Researcher: The target is a STAS/SEC14 domain-containing protein from Pontibacter. What is the site like?

Modeller: It is a mostly helical surface with a short stretch of strand, mixing hydrophobic, polar and charged side chains. All structures and binding effects discussed here are computed predictions, not laboratory measurements.

Researcher: The target sequence is: MILYENGFIRLEYDASTDLLYVDGPDVQEYALLRVYEASNIIVGAIGKYNIKRLLIDSSETIVDISHEDYKVVMNQFTRDLMKTSLQKVVRVATSDAARESGVEKYVKQVSQSAKPSLAFQNFTSRAAAIAWLRAE

The binder is a nanobody, starting from: QVQLQESGGGLVQAGGSLRLSCAASGSISDNGIFTWYRQAPGKQREWVATMVSEDRKFYASSVEGRFTLSRDNAKNTVYLQMNSLKPEDTAVYYCNLFQNFDHYWGQGTQVTVSS

In silico complex, binder last:
Amino acid sequence: MILYENGFIRLEYDASTDLLYVDGPDVQEYALLRVYEASNIIVGAIGKYNIKRLLIDSSETIVDISHEDYKVVMNQFTRDLMKTSLQKVVRVATSDAARESGVEKYVKQVSQSAKPSLAFQNFTSRAAAIAWLRAE
Amino acid sequence: QVQLQESGGGLVQAGGSLRLSCAASGSISDNGIFTWYRQAPGKQREWVATMVSEDRKFYASSVEGRFTLSRDNAKNTVYLQMNSLKPEDTAVYYCNLFQNFDHYWGQGTQVTVSS
């Protein structure tokens, strides 16, 4: 079921597995406000439908943002997710190696401060990511 | 249900200052995004400024350096401090809250800047 879709972001929810699929939006400095709006949409959907499992597919996402601004975006998003019913989050990595090395380290630091029930993992394969989300 | 009420508009001389308030009531999300828009007579509504958080504020180029957003979380109120006002700032100012897939609008407050 498509919960939300525009030219920037798409949310698809599978109620049978309680899994929200998100096509990760491009993260670009000149459109940073739109990135924050997309984050609000994702957090809002999780809260409205009591969603437990989130997949963000960033494998084809364009990332053109300073490392510092990316950290700020991720910190805010992670704090918002920690206030929801969410239990597991998986991200499918982009091919941007410089951004990927910083992202993994940074998310690990934030996730260690999260509630004990919120698990986070990175994958390079969408299929592996889905398998991990469905695992007990 | 969310309701927004703007206040603080009025008549001011060019170069003067006003502070607009947007008071929100009802169930307000911590990740709600507040935006100010303005609409001059005979013109389309124009984006002015957006507050995502206290550390993340965005301004239209026409107001940057003159207008400042702030927030009082205890009152669920966002403020727009408008300094060095110009006749071109004359408009009805609207507050918008975006949360949970919905936009909420206030009724607007008139700002008139005389030369």

Numbering is sequential along each chain, with no antibody scheme. What happens with Val52 to Met and Phe58 to Tyr, in the binder's CDR2 loop?

Modeller: The mutant ranks lower, so the start remains the running best. The changes lengthen one side chain and add a hydroxyl to the other, but neither design can be placed reliably on the target, so contacts offer no explanation.

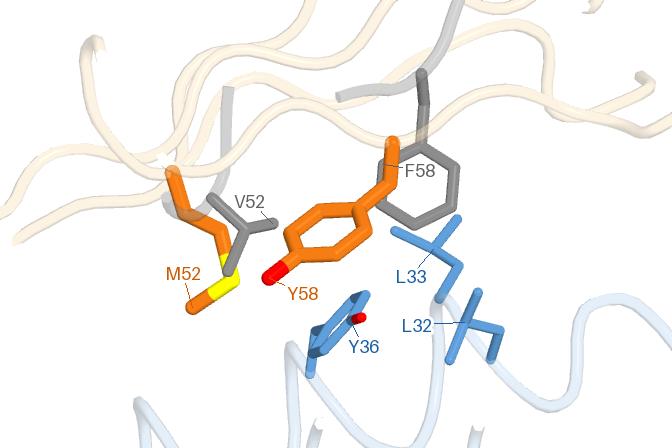
Val52 to Met and Phe58 to Tyr near target Leu32, Leu33 and Tyr36, with old side chains gray, new ones orange and target residues blue. In every panel, a dashed line is a polar contact in that particular model; the text goes by what most predictions agree on, which may be fewer bonds.

Researcher: What about Arg56 to Lys in CDR2, with Phe98 to Val in CDR3?

Modeller: Predicted binding is weaker, and neither change is kept. The pair preserves a positive charge and removes an aromatic ring. The binding mode is still uncertain, leaving the cause open.

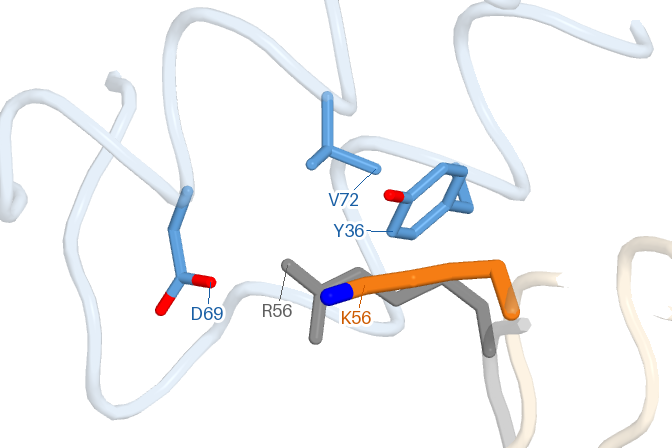
Arg56 to Lys near target Tyr36, Asp69 and Val72.

Researcher: And Ile33 to Leu, in CDR1?

Modeller: Predicted affinity rises sharply, making this the running best. The nanobody now has a well-defined placement, with its Leu33 against target Glu37 and Asn40. Leucine is the same size as isoleucine but branches farther from the backbone, which may let the loop settle against the helix.

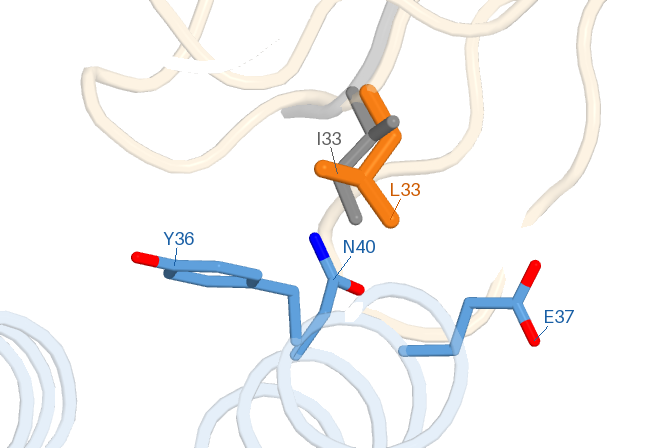
Ile33 to Leu near target Tyr36, Glu37 and Asn40.

Researcher: Building on that, what does Arg56 to Ile do?

Modeller: Predicted binding is essentially unchanged, so arginine stays. It lies against target Leu32 and Tyr36 and forms a salt bridge with Asp69, whereas isoleucine meets target Tyr36, Val72 and Gln76. Binder Asn31 also loses target Asp80, and binder Phe101 loses target Tyr4. The new packing may offset these losses, and the salt bridge appears dispensable.

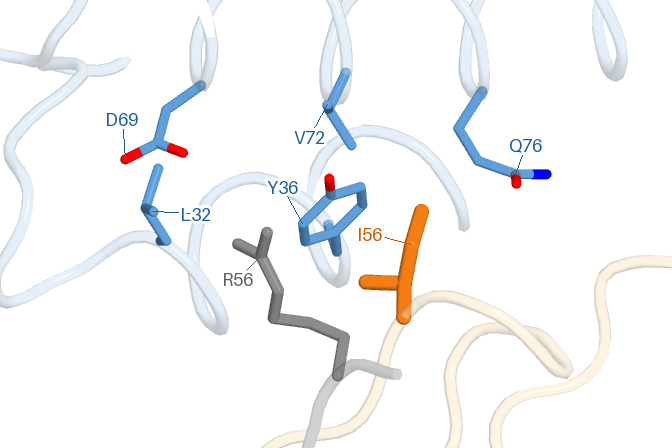
Arg56 to Ile near target Leu32, Tyr36, Asp69, Val72 and Gln76.

Researcher: How does Asn31 to Glu, in CDR1, fare?

Modeller: It ranks far lower. Asn31 makes a backbone hydrogen bond to target Asn40 and rests against target Asp80, while the mutant has no dependable placement. Repulsion between glutamate and that aspartate is a plausible cause.

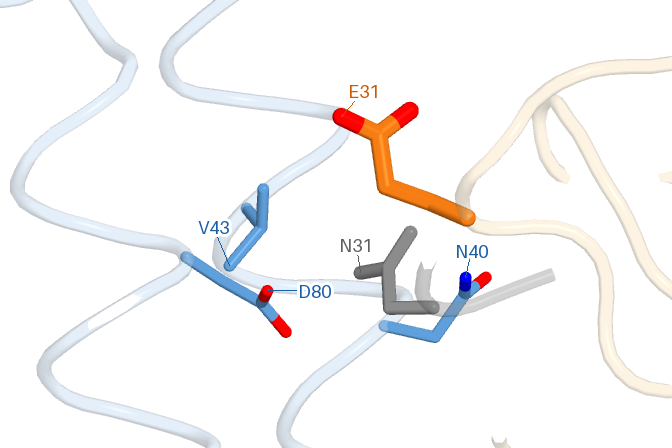
Asn31 to Glu near target Asn40, Val43 and Asp80.

Researcher: What about Val52 to Phe?

Modeller: Predicted affinity falls steeply. Valine sits against target Tyr36, and with phenylalanine the binding mode becomes uncertain. The ring is probably too bulky for a space that suits valine.

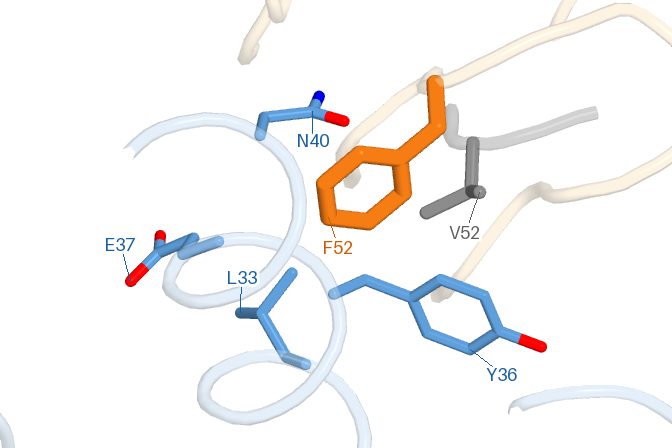
Val52 to Phe near target Leu33, Tyr36, Glu37 and Asn40.

Researcher: And Arg56 to Glu, with Phe101 to Tyr in CDR3?

Modeller: Together they are predicted to diminish binding greatly, and no reliable placement remains. Glutamate puts a negative charge where arginine paired with target Asp69. Tyrosine brings a hydroxyl to the largely nonpolar patch that Phe101 covers, formed by target Leu3, Tyr4, Ile41, Gly44, Ala45 and Lys48. Either or both could be responsible.

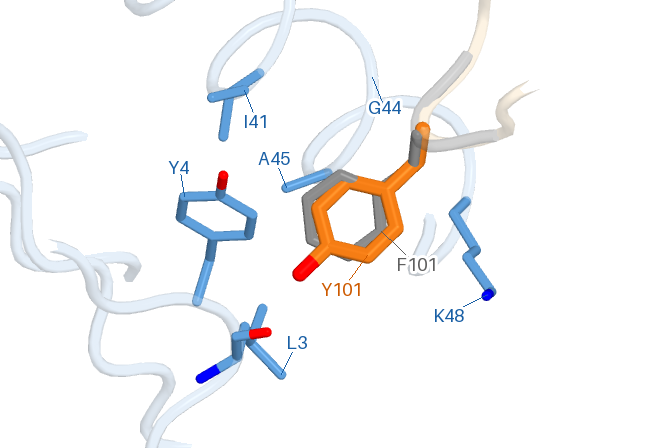
Phe101 to Tyr, laid onto the earlier design's pose, near target Leu3, Tyr4, Ile41, Gly44, Ala45 and Lys48.

Researcher: What comes of Phe98 to Arg with Phe101 to Ile?

Modeller: Predicted binding is much weaker. In the running best, Phe98 touches target Asn40 and Ile41 and makes a backbone hydrogen bond to that asparagine, while Phe101 covers the neighbouring patch. The mutant cannot be positioned with confidence. A charge beside target Ile41 may be costly, or isoleucine may fit poorly, but the effects cannot be separated.

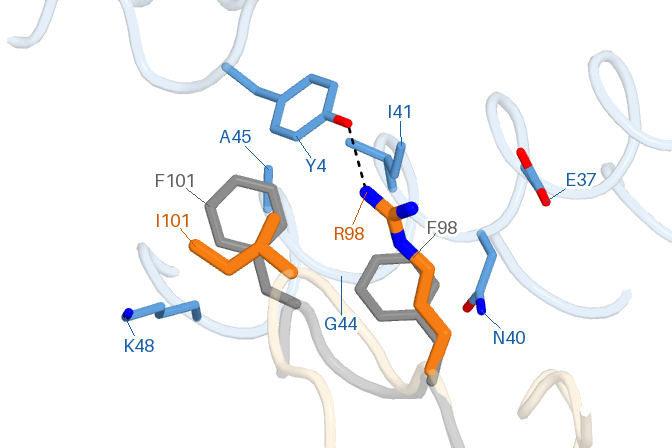
Phe98 to Arg and Phe101 to Ile near target Tyr4, Asn40, Ile41, Gly44 and Ala45.

Researcher: And Phe101 to Trp alone?

Modeller: The modelled interface deteriorates. Tryptophan covers much the same patch, exchanges target Lys48 for Tyr49 and donates a hydrogen bond to the backbone of target Ile41. However, binder Phe98 loses its backbone bond to target Asn40, suggesting that the larger ring displaces the loop.

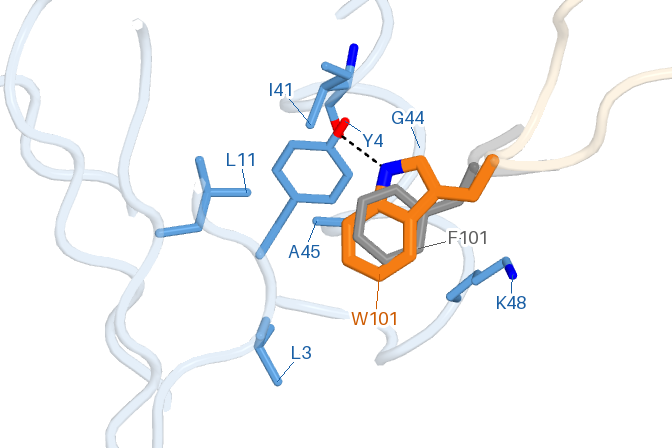
Phe101 to Trp near target Leu3, Tyr4, Ile41, Gly44, Ala45 and Lys48.

Researcher: What does Gln99 to Ile do in the same loop?

Modeller: That mutant ranks lower. Either side chain only grazes target Asn40, so the added hydrophobicity finds little to cover. The backbone bond from binder Phe98 to target Asn40 disappears, which may reflect an indirect effect on loop shape.

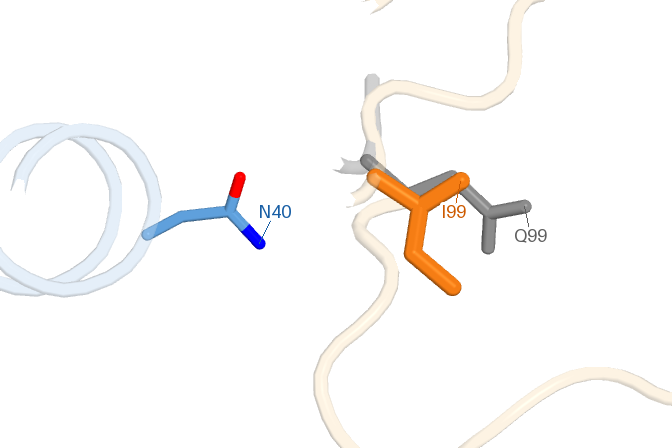
Gln99 to Ile near target Asn40.

Researcher: How about Arg56 to Ile with Phe101 to Leu?

Modeller: Predicted affinity rises, and both changes join the running best. Ile56 keeps target Tyr36 but gives up Leu32 and the Asp69 salt bridge. Leu101 retains target Tyr4, Ile41, Gly44 and Ala45, releasing Leu3 and Lys48. Binder Phe98 gains target Tyr4 but loses its backbone bond to Asn40, and binder Asn31 parts from target Asp80.

Since Arg56 to Ile alone is neutral, leucine probably supplies the gain, perhaps by fitting the patch more comfortably than a ring, though the changes may cooperate. The Phe98 backbone bond is evidently not required.

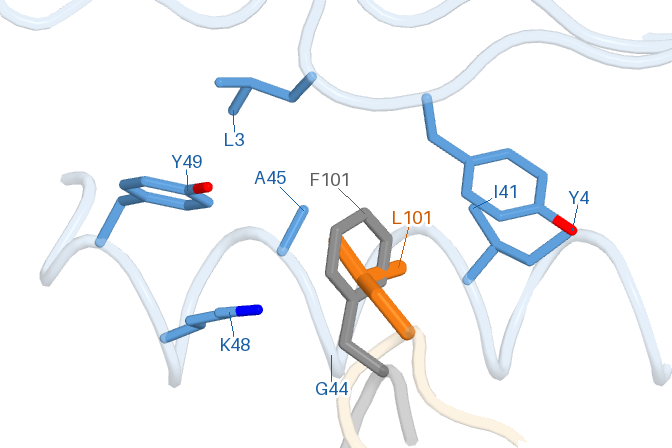
Phe101 to Leu near target Tyr4, Ile41, Gly44, Ala45 and Lys48.

Researcher: From there, what about Ile56 to Pro and Phe58 to Ile?

Modeller: The pair is predicted to diminish binding. Proline still touches target Tyr36, but Ile58 keeps only target Leu32 and Leu33, whereas Phe58 also reaches Tyr36. Binder framework residue Trp47 gains target Tyr30. Losing the aromatic contact could explain the result, as could proline's constraint on the backbone.

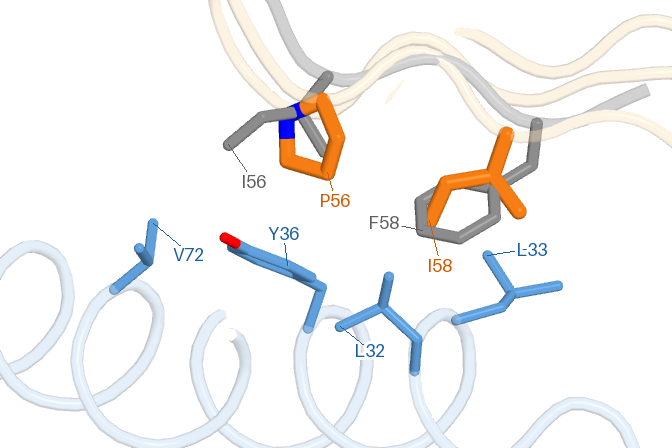
Ile56 to Pro and Phe58 to Ile near target Leu32, Leu33, Tyr36 and Val72.

Researcher: What happens with Asp30 to Gln, in CDR1?

Modeller: It ranks about the same and is not kept. A hydrogen bond replaces the salt bridge to target Lys83, and binder Trp47 picks up target Tyr30. A neutral polar partner seems to serve this lysine about as well as a charged one.

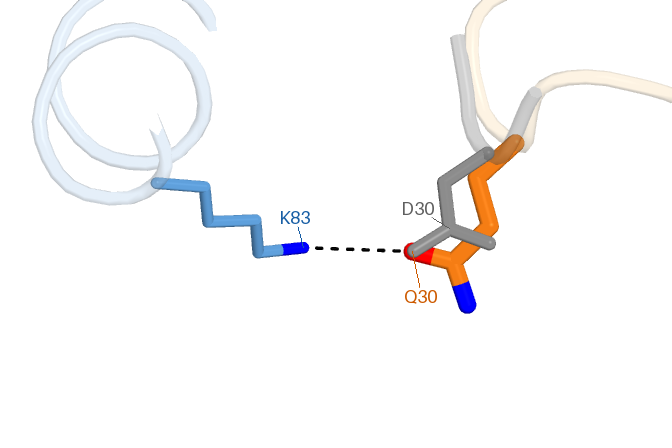
Asp30 to Gln near target Lys83.

Researcher: And Val52 to Phe, with Asn100 to Asp in CDR3?

Modeller: Predicted binding is weaker. Phe52 stays against target Tyr36. Asn100 only brushes target Gly44 and Lys48, whereas Asp100 makes a backbone hydrogen bond to that lysine, and binder Leu101 gains target Leu3. But binder Asp30 loses its salt bridge, binder Leu33 loses target Glu37, and binder Phe98 loses target Asn40. Given its earlier result alone, bulky Phe52 is the likelier cause.

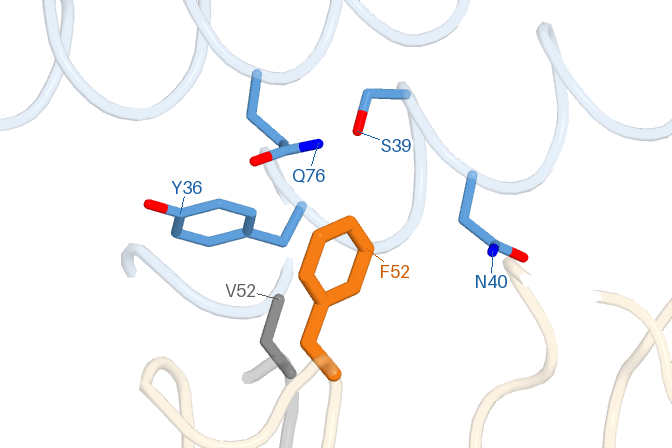
Val52 to Phe near target Tyr36, Ser39, Asn40 and Gln76.

Researcher: What does Asn31 to Tyr do?

Modeller: The modelled interface improves, and this becomes the running best. Tyrosine preserves the backbone hydrogen bond to target Asn40 and adds packing against target Val43 and Asp80. Binder Ile56 gains target Val72, binder Asp30 trades its salt bridge for packing with target Lys83, and binder Phe98 loses target Tyr4. The ring probably helps by covering more surface without bringing glutamate's charge near the aspartate.

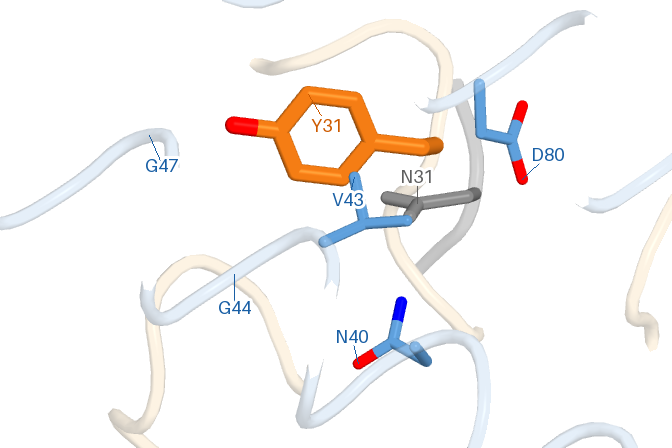
Asn31 to Tyr near target Asn40, Val43, Gly44, Gly47 and Asp80.

Researcher: Which design is best overall?

Modeller: The one combining Asn31 to Tyr, Ile33 to Leu, Arg56 to Ile and Phe101 to Leu. It ranks far higher than the start and has a confidently predicted interface.

Its sequence is: QVQLQESGGGLVQAGGSLRLSCAASGSISDYGLFTWYRQAPGKQREWVATMVSEDIKFYASSVEGRFTLSRDNAKNTVYLQMNSLKPEDTAVYYCNLFQNLDHYWGQGTQVTVSS

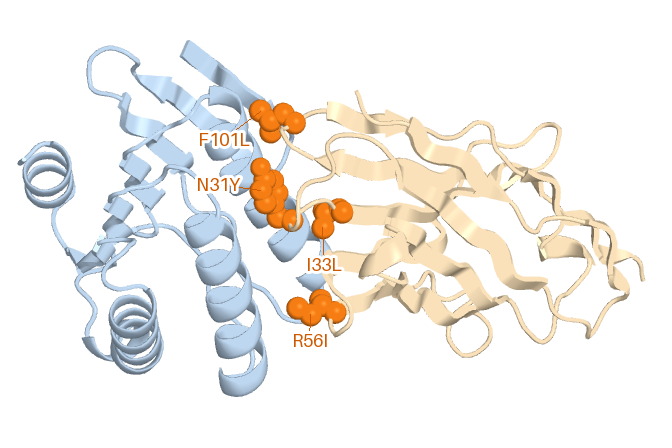
The whole final complex, with the target pale blue, the binder pale orange and side chains that differ from the start as orange spheres.

Researcher: What does this target want from a binder?

Modeller: The predictions favor uncharged side chains of well-matched shape across all three loops. In CDR1, that means leucine at 33 against target Glu37 and Asn40, and tyrosine at 31 against target Val43 and Asp80. In CDR2, a small Val52, an aromatic Phe58 and Ile56 gather around target Tyr36, although arginine at 56 does about as well when compared directly. Binder Trp47 and Thr50 cover target Leu33.

In CDR3, they favor Phe98 against target Asn40 and Ile41, and leucine at 101 on the patch around target Tyr4, Ile41, Gly44 and Ala45. Binder Asp102 forms a salt bridge with target Lys48, of untested importance, while the salt bridges from binder positions 30 and 56 appear replaceable.

On the binder, the predictions argue against glutamate at 31, a bulky side chain at 52, isoleucine at 99 and tryptophan at 101. They also disfavor glutamate or proline at 56 and replacing the phenylalanines at 58 and 98, though that evidence comes only from paired changes.